A lone tryptophan sits among the helices of this site, on a zinc-ribbon domain-containing protein from the Terrabacteria group. The site also takes in cysteine-bearing loops and a stretch rich in lysine and arginine. The binder is an antibody Fv.

Target: MQVCPVCGTEAKDEAKFCAECGASFAADEKRSTSEAIIAMAAEYEAAVRDNPGNTAARYDLGLARMYEHKWAKAAEQFQKVIELEPGFAHAHANLSVCHSRLGQPERAMDEIEQAIKLDPSKKRYRKVKRQLEGRTH

Starting design: VH: QVQLVQSGAEVKKPGASVKVSCKASGYTSSFSPFHWVRQAPGQGLEWMGWITLATGATNFAQIFQGRVTLTRDTSISTAYMDLNRLKSDDTAVYYCARTGIFLFGQYNHAMEVWGAGTTVTVSS VL: DIQMTQSPSSLSASVGDRVTITCQASQDIDDYLNWYQQQPGKAPKLLIYDADTLQTGVPSRFSGSGSGTDFTFTISSLQPEDIGTYYCQQGYSLPTFGGGTKLEIK

In silico complex, binder last:
């Protein structure tokens, strides 16, 4: 087992990326990824300013904020994605993680249940739910 | 809907290089990598490498280390694959493919969208 | 690299037959196993992801099962349009494909 240097999640020794946050386990790539994410967040911010209804840019900005551990800022973007596209199951699932990291377990459970309702066949959402339940004892 | 449009067929001599492009249209995430997969005539699928638009990060199958270069142009949502020192057994169809939108922390590299392929023929 | 051993390499079956293809990973890949169909002259098409989840628009006669290292793909009642080559692929790390199963109709 190895531990993600960004989010602290355990991963199998052969994993190249963290399953929780997507961070690379390569030392050189880790540093480069952080710098690139900061630069790309600025580009996504500009795209959202230019077109506030750009769901793709908002989703990517939300992901960039999660990689930066800016959970509240990420939640803002995923909430806006959901307002634009209420059936966007991945946005609900990511928002649930943001709420959990913000110490808001009831909101986190509400969002992951919504993701499951939108796509019951997606086993990943149930895995996220079990992880959230483990954090809220 | 997401579509991947690849550049046209190429005929090359041994020792040359080739550059294949793959342009994404429709909704895509910069965190979803562009995968490159080739298929020689009558053979199976062979993964070559990926590049992530968001970071420019790359990874390659060991057999292609040192021969393949992957680049991207984020302004036009396009990935490029350069293969150098071509040999006759590099004759193949070269596909680009992408996963769906990544869920934070739960990734399976399932190639949901495929380009139509680019035929590269290497002959004397 | 994670090696994927797919069998059989070829298979001949009649319309209506149940077809089973297996795939074995060289290490535990959880359920990060995907199945593709490639019809002659076409790009591969994703049929099943996460070992057992059908891609949108894929007929229910296709199914998958397994986790860890051993995976099975099944066509419950073979149809003429199911001719092609089938590939498993692990998406757990740097992707690798099985060797393929060429499916022919008797």
């Amino acid at each position: 087992m190895q531990v993600c240097p960004v989010c602290g999640t355990e991963a199998k020794d052969e994993a190249k990326f963290c399953a929780e946050c997507g961070a690379s386990f390569a030392a050189d790539e880790k540093r480069s990824t952080s710098e690139a994410i900061i630069a790309m967040a600025a580009e996504y911010e500009a795209a959202v300013r230019d077109n506030p209804g750009n769901t793709a840019a908002r989703y990517d900005l939300g992901l960039a904020r999660m990689y930066e551990h800016k959970w509240a800022k990420a939640a803002e973007q995923f909430q806006k994605v959901i307002e634009l596209e209420p059936g966007f199951a991945h946005a609900h699932a990511n928002l649930s993680v943001c709420h959990s990291r913000l110490g808001q377990p009831e909101r986190a459970m509400d969002e992951i249940e919504q993701a499951i309702k939108l796509d019951p066949s997606k086993k990943r959402y149930r895995k996220v739910k079990r992880q959230l339940e483990g954090r809220t004892h | 809907q997401v579509q991947l449009v690849q550049s046209g067929a190429e005929v090359k001599k041994p020792g040359a290089s080739v550059k294949v492009s793959c342009k994404a249209s429709g909704y895509t995430s910069s965190f979803s990598p562009f995968h490159w997969v080739r298929q020689a005539p009558g053979q199976g699928l062979e993964w070559m490498g990926w590049i992530t638009l968001a970071t420019g990060a790359t990874n390659f199958a060991q057999i292609f280390q040192g021969r393949v270069t992957l680049t991207r142009d984020t302004s036009i949502s396009t990935a490029y694959m350069d293969l150098n020192r071509l040999k006759s057994d590099d004759t193949a169809v070269y596909y680009c493919a992408r996963t769906g939108i990544f869920l934070f922390g739960q990734y399976n590299h399932a190639m949901e969208v495929w380009g139509a392929g680019t035929t590269v023929t290497v002959s004397s | 690299d994670i090696q994927m051993t797919q069998s059989p390499s070829s298979l001949s079956a009649s319309v209506g037959d149940r077809v089973t293809i297996t795939c074995q990973a060289s290490q535990d890949i959880d359920d990060y196993l995907n199945w593709y169909q490639q019809q002659p002259g076409k790009a591969p098409k994703l049929l099943i992801y996460d070992a057992d989840t059908l891609q949108t628009g894929v007929p229910s006669r296709f199914s998958g099962s397994g986790s860890g290292t051993d995976f099975t793909f099944t066509i419950s009642s073979l149809q003429p349009e199911d001719i092609g080559t089938y590939y498993c692929q692990q998406g757990y790390s740097l992707p690798t494909f099985g060797g393929g199963t060429k499916l022919e109709i008797k």

All structures and outcomes here are computed, and none has been tested experimentally. Numbering is sequential along each chain. Binder residues carry a VH or VL label, and unlabelled ones belong to the target. Each variant is compared with the working design, the best so far.

## VL 30 and 92

With VL D30W/Y92E, predicted binding is essentially unchanged. VL D30, in CDR-L1, gives up its salt bridge with K127, and the tryptophan finds no lasting partner. In CDR-L3, the glutamate only grazes K12, where the tyrosine packed. Both old contacts seem dispensable here, and the starting design stays.

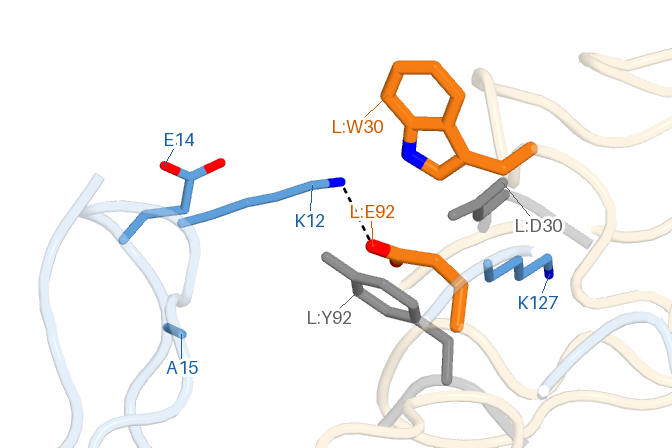
VL D30W/Y92E near target K12, E14, A15 and K127, with old side chains gray, new ones orange and target residues blue. Each close-up shows one of several predicted models, with close polar atoms joined by dashes; the text follows the consensus of the predictions, so the two can differ.

## VH 29 and 106

VH S29Y/Q106Y improves predicted binding and becomes the working design. In CDR-H1, position 29 trades a hydrogen bond to D60 for packing against A56, Y59 and F88, a largely nonpolar patch suited to a ring. In CDR-H3, VH Y106 lies against R124 as the glutamine did. Either replacement could contribute.

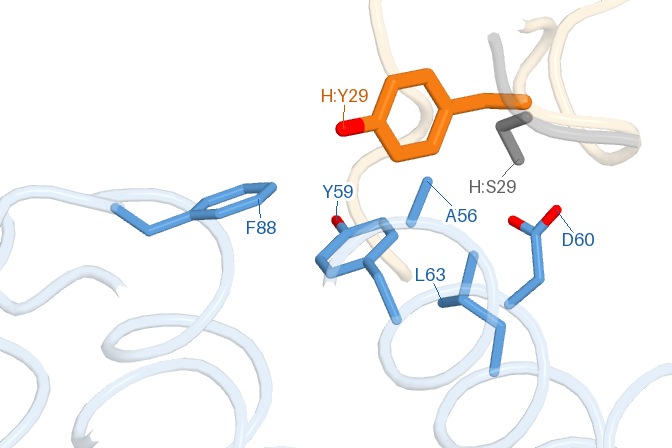
VH S29Y with target A56, Y59, D60, L63 and F88.

## VL 31 and 52

Computed binding goes down sharply with VL D31K/D52E. VL D31 paired with K123 and K127, whereas a lysine shares their charge and makes no stable contact. VL E52 stays acidic but loses the salt bridge to K123. The pose shifts, and VL D50 loses its backbone hydrogen bond there too. This basic stretch probably needs well-placed acids.

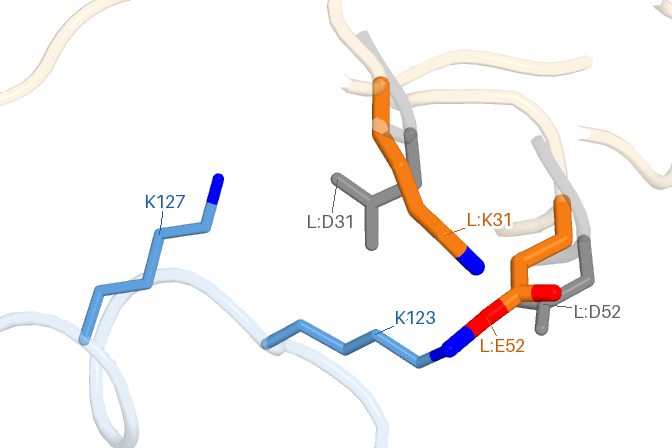
VL D31K/D52E beside target K123 and K127.

## VH 31 and VL 50

VH F31K with VL D50E is expected to hurt badly. VH F31 packed against Y44, D60, L63, A64 and Y67, while the lysine touches I37 and L63 and pairs with D60. VL E50 adds a salt bridge to R124. The binder shifts, and two new charge pairs apparently cannot make up for the lost aromatic packing.

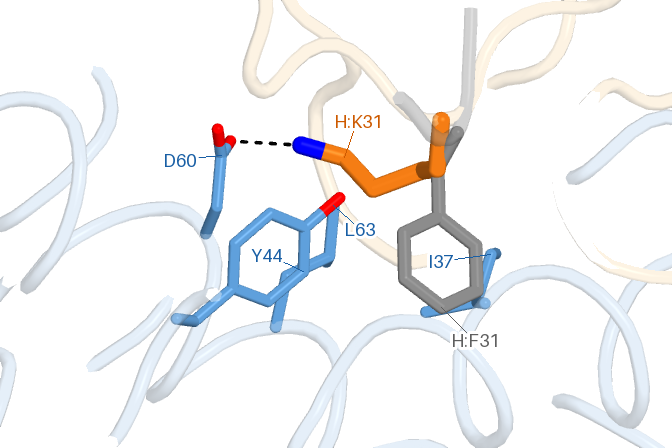
VH F31K with target I37, Y44, D60 and L63, the old binder overlaid on the new pose.

## VH 29 and 30

For VH Y29E/S30N, predicted binding is greatly reduced. The glutamate keeps only Y59 of the tyrosine's three partners and brings negative charge close to D60. VH N30 still hydrogen-bonds to Y44 and reaches M40, but loses the serine's bonds to D60. Repulsion and lost contacts probably add up.

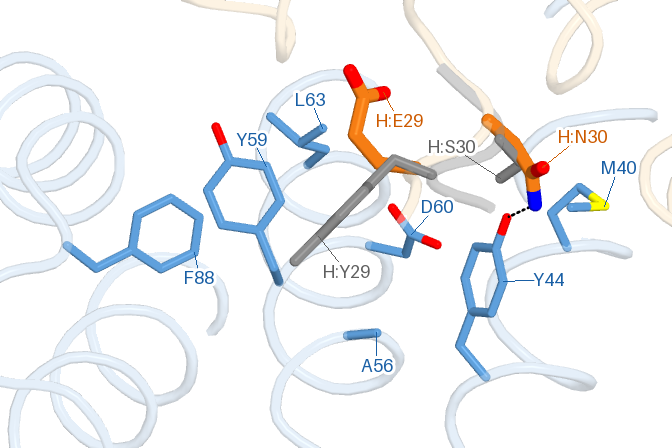
VH Y29E/S30N among target M40, Y44, A56, Y59, D60, L63 and F88.

## VH 104 and VL 93

Computed binding goes up with VH F104Y and VL S93F, and both carry forward. In CDR-H3, VH F104 packed against M66 and Y67, with a backbone hydrogen bond to N94. In a shifted pose, tyrosine keeps these, adds W71 and V97, and hydrogen-bonds to the backbone of C7. VL F93 settles on A19, where serine had no steady partner, so the credit may be shared.

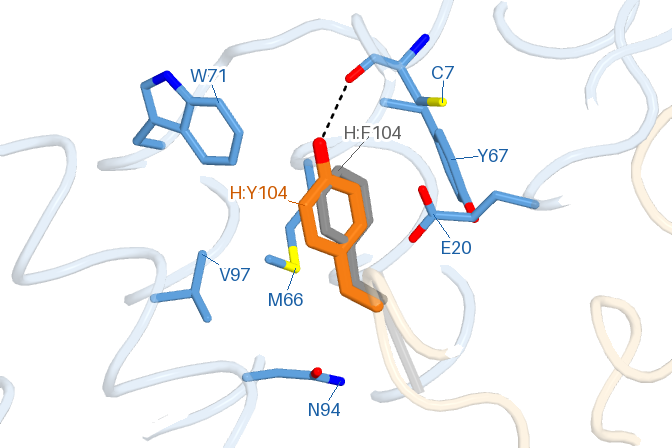
VH F104Y with target C7, E20, M66, Y67, W71, N94 and V97.

## VH 29 and VL 92

Pairing VH Y29T with VL Y92S reduces predicted binding. Threonine touches Y59 and D60 but no longer covers A56 or F88, and neighboring VH S30 and F31 lose some packing. VL Y92 only brushed A19, so the missing ring at VH 29 is the likelier cause.

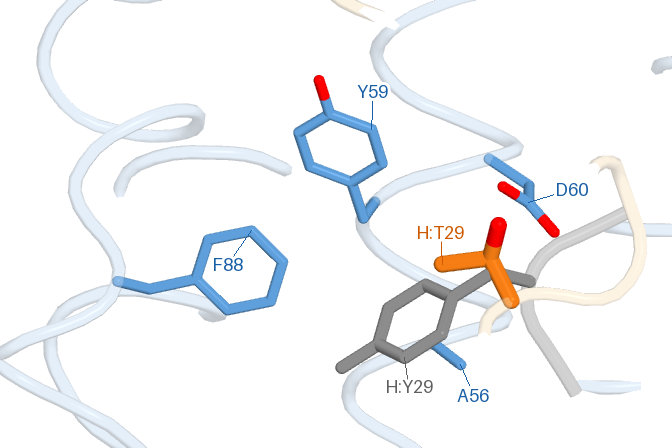
VH Y29T beside target A56, Y59, D60 and F88.

## VH 29 and VL 53

VH Y29D with VL T53N brings a steep fall in computed binding. Aspartate gives up all the tyrosine's packing and, like the earlier glutamate, sits near the negative D60, a likely source of repulsion. In CDR-L2, packing on S121 gives way to glancing contacts, and the pose moves.

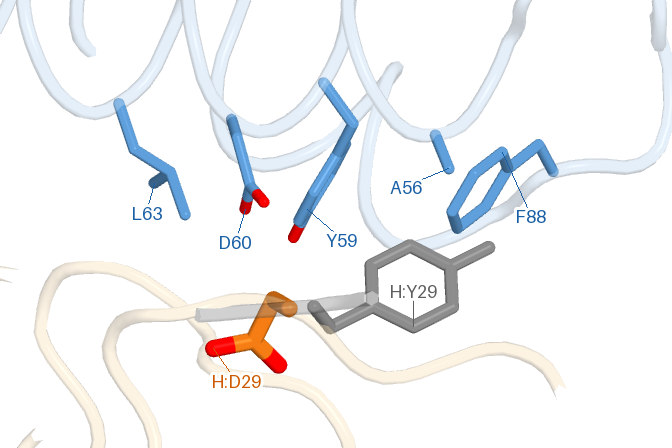
VH Y29D with target A56, Y59, D60, L63 and F88.

## VH 104 and 109

Predicted binding is reduced by VH Y104R/H109S. Arginine keeps the bonds to C7 and N94 and adds one to T9, but it leaves Y67, W71 and V97 and approaches the positive R101. VH S109 loses the histidine's bond to the backbone of A19, and the pose shifts. Hydrogen bonds at VH 104 seem a poor substitute for the ring.

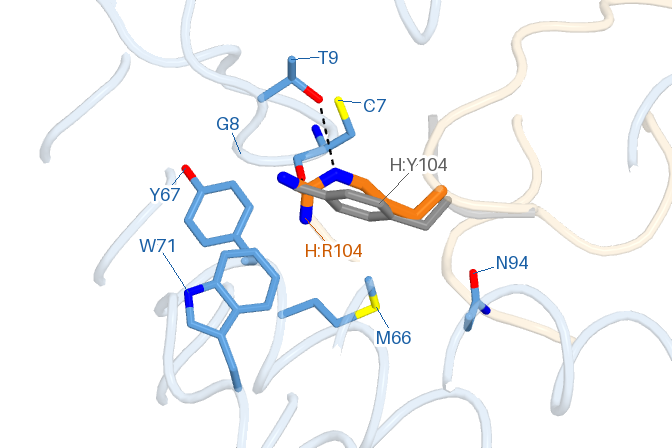
VH Y104R with target C7, G8, T9, M66, Y67, W71 and N94.

## VH 103 and VL 49

The combination of VH L103W and VL Y49I is expected to hurt. Tryptophan keeps the leucine's contacts with H90, R124 and Y125 and adds A93 and V128. At framework position VL 49, isoleucine cannot make the tyrosine's hydrogen bond to K122. That loss may outweigh the extra packing, though the contacts leave the cause unclear.

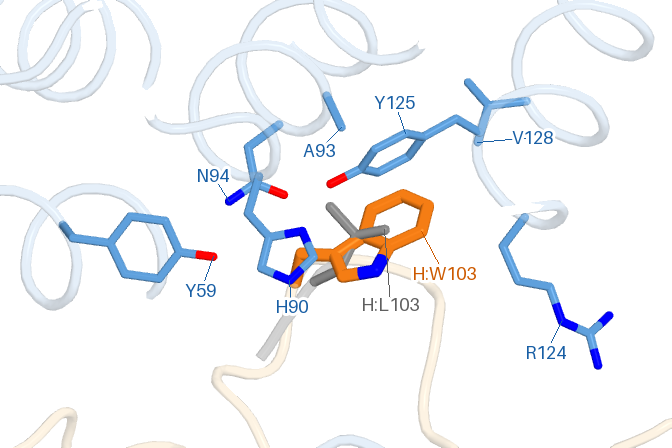
VH L103W among target Y59, H90, A93, N94, R124, Y125 and V128.

## VH 58 and 104

Computed binding goes down for VH T58V/Y104M. Methionine packs against C7, M66 and Y67 in a shifted pose, but misses W71 and V97 and loses the hydrogen bond to C7. VH T58, in CDR-H2, had only faint contacts to lose. A flexible nonpolar chain at VH 104 appears insufficient.

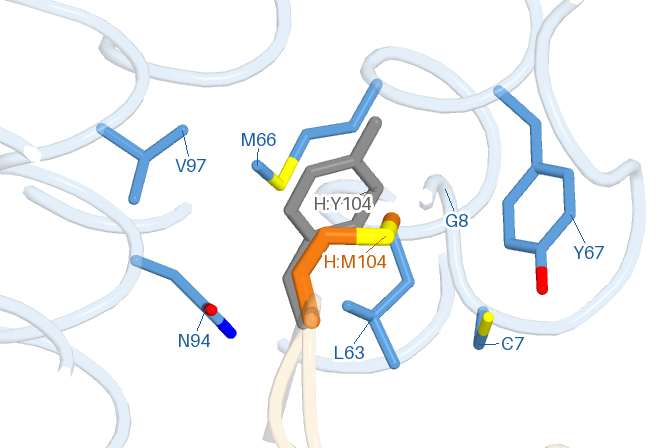
VH Y104M with target C7, G8, L63, M66, Y67, N94 and V97.

## VH 104 and VL 30

With VH Y104F and VL D30T, predicted binding is reduced. Phenylalanine keeps the tyrosine's packing and also touches C21 and L63, but has no hydroxyl for the C7 backbone. VL T30 drops the salt bridge to K127. The first variant tolerated losing that bridge, which points to the hydroxyl without isolating it.

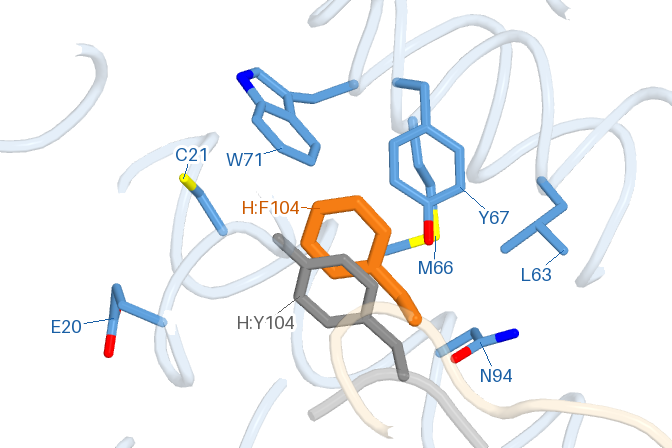
VH Y104F with target E20, C21, L63, M66, Y67, W71 and N94.

## VH 101 and 104

VH I101V/Y104R lowers computed binding by a wide margin. The shorter valine holds Y59 and H90 but loses F88. In the shifted pose, arginine bonds to the backbone of G8 and touches M66 and W71, while losing Y67, V97 and the bond to N94. Disturbing two CDR-H3 anchors at once may explain the size of the drop.

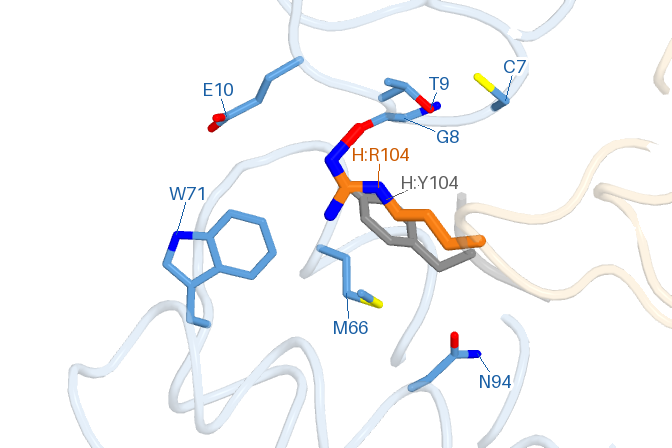
VH Y104R with target C7, G8, T9, E10, M66, W71 and N94.

## VL 32 and 50

VL Y32L/D50N is expected to hurt binding. VL Y32 only skimmed K127, and leucine makes no regular contact. VL N50 loses the aspartate's backbone hydrogen bond with K123, and the pose shifts. Removing negative charge beside the basic stretch is a plausible cause.

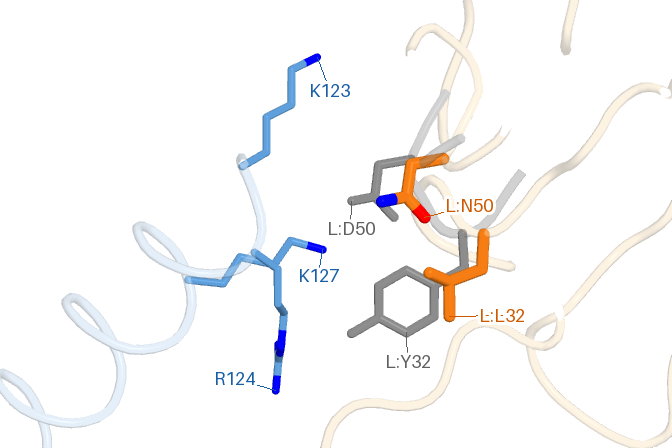
VL Y32L/D50N near target K123, R124 and K127.

## The final design

The best design overall carries VH S29Y/F104Y/Q106Y and VL S93F. Its predicted binding is much improved over the start, with moderate confidence in the modelled interface.

Final design: VH: QVQLVQSGAEVKKPGASVKVSCKASGYTYSFSPFHWVRQAPGQGLEWMGWITLATGATNFAQIFQGRVTLTRDTSISTAYMDLNRLKSDDTAVYYCARTGIFLYGYYNHAMEVWGAGTTVTVSS VL: DIQMTQSPSSLSASVGDRVTITCQASQDIDDYLNWYQQQPGKAPKLLIYDADTLQTGVPSRFSGSGSGTDFTFTISSLQPEDIGTYYCQQGYFLPTFGGGTKLEIK

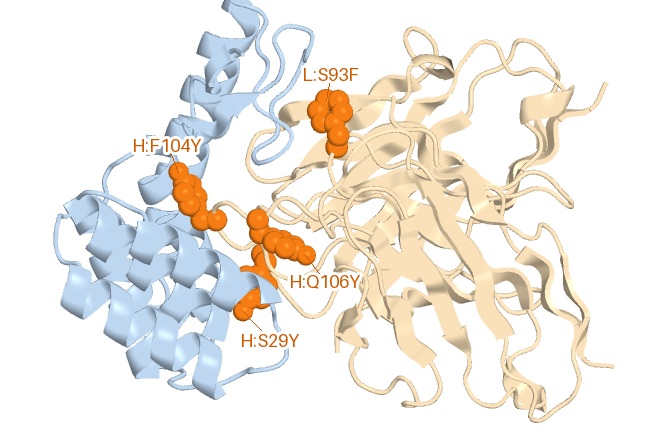
The final complex, with the target pale blue, the binder pale orange and side chains that differ from the start as orange spheres.

## What this target wants

Every variant pairs two replacements, so single-position preferences are inferences. The predictions favor aromatic side chains against the helices: tyrosine at VH 29 over A56, Y59 and F88, phenylalanine at VH 31 against L63 and Y67, and tyrosine at VH 104, which both packs near W71 and bonds to the C7 backbone. VH S30 bonds to D60, and VH I101 and L103 pack on H90. VH Y106 and VL F93 accompany predicted gains.

Along the basic stretch from K122 to K127, the predictions favor keeping aspartates at VL 31, 50 and 52 and tyrosine at VL 49. They disfavor acids at VH 29, lysine at VH 31 or VL 31, and giving up the ring or hydroxyl at VH 104.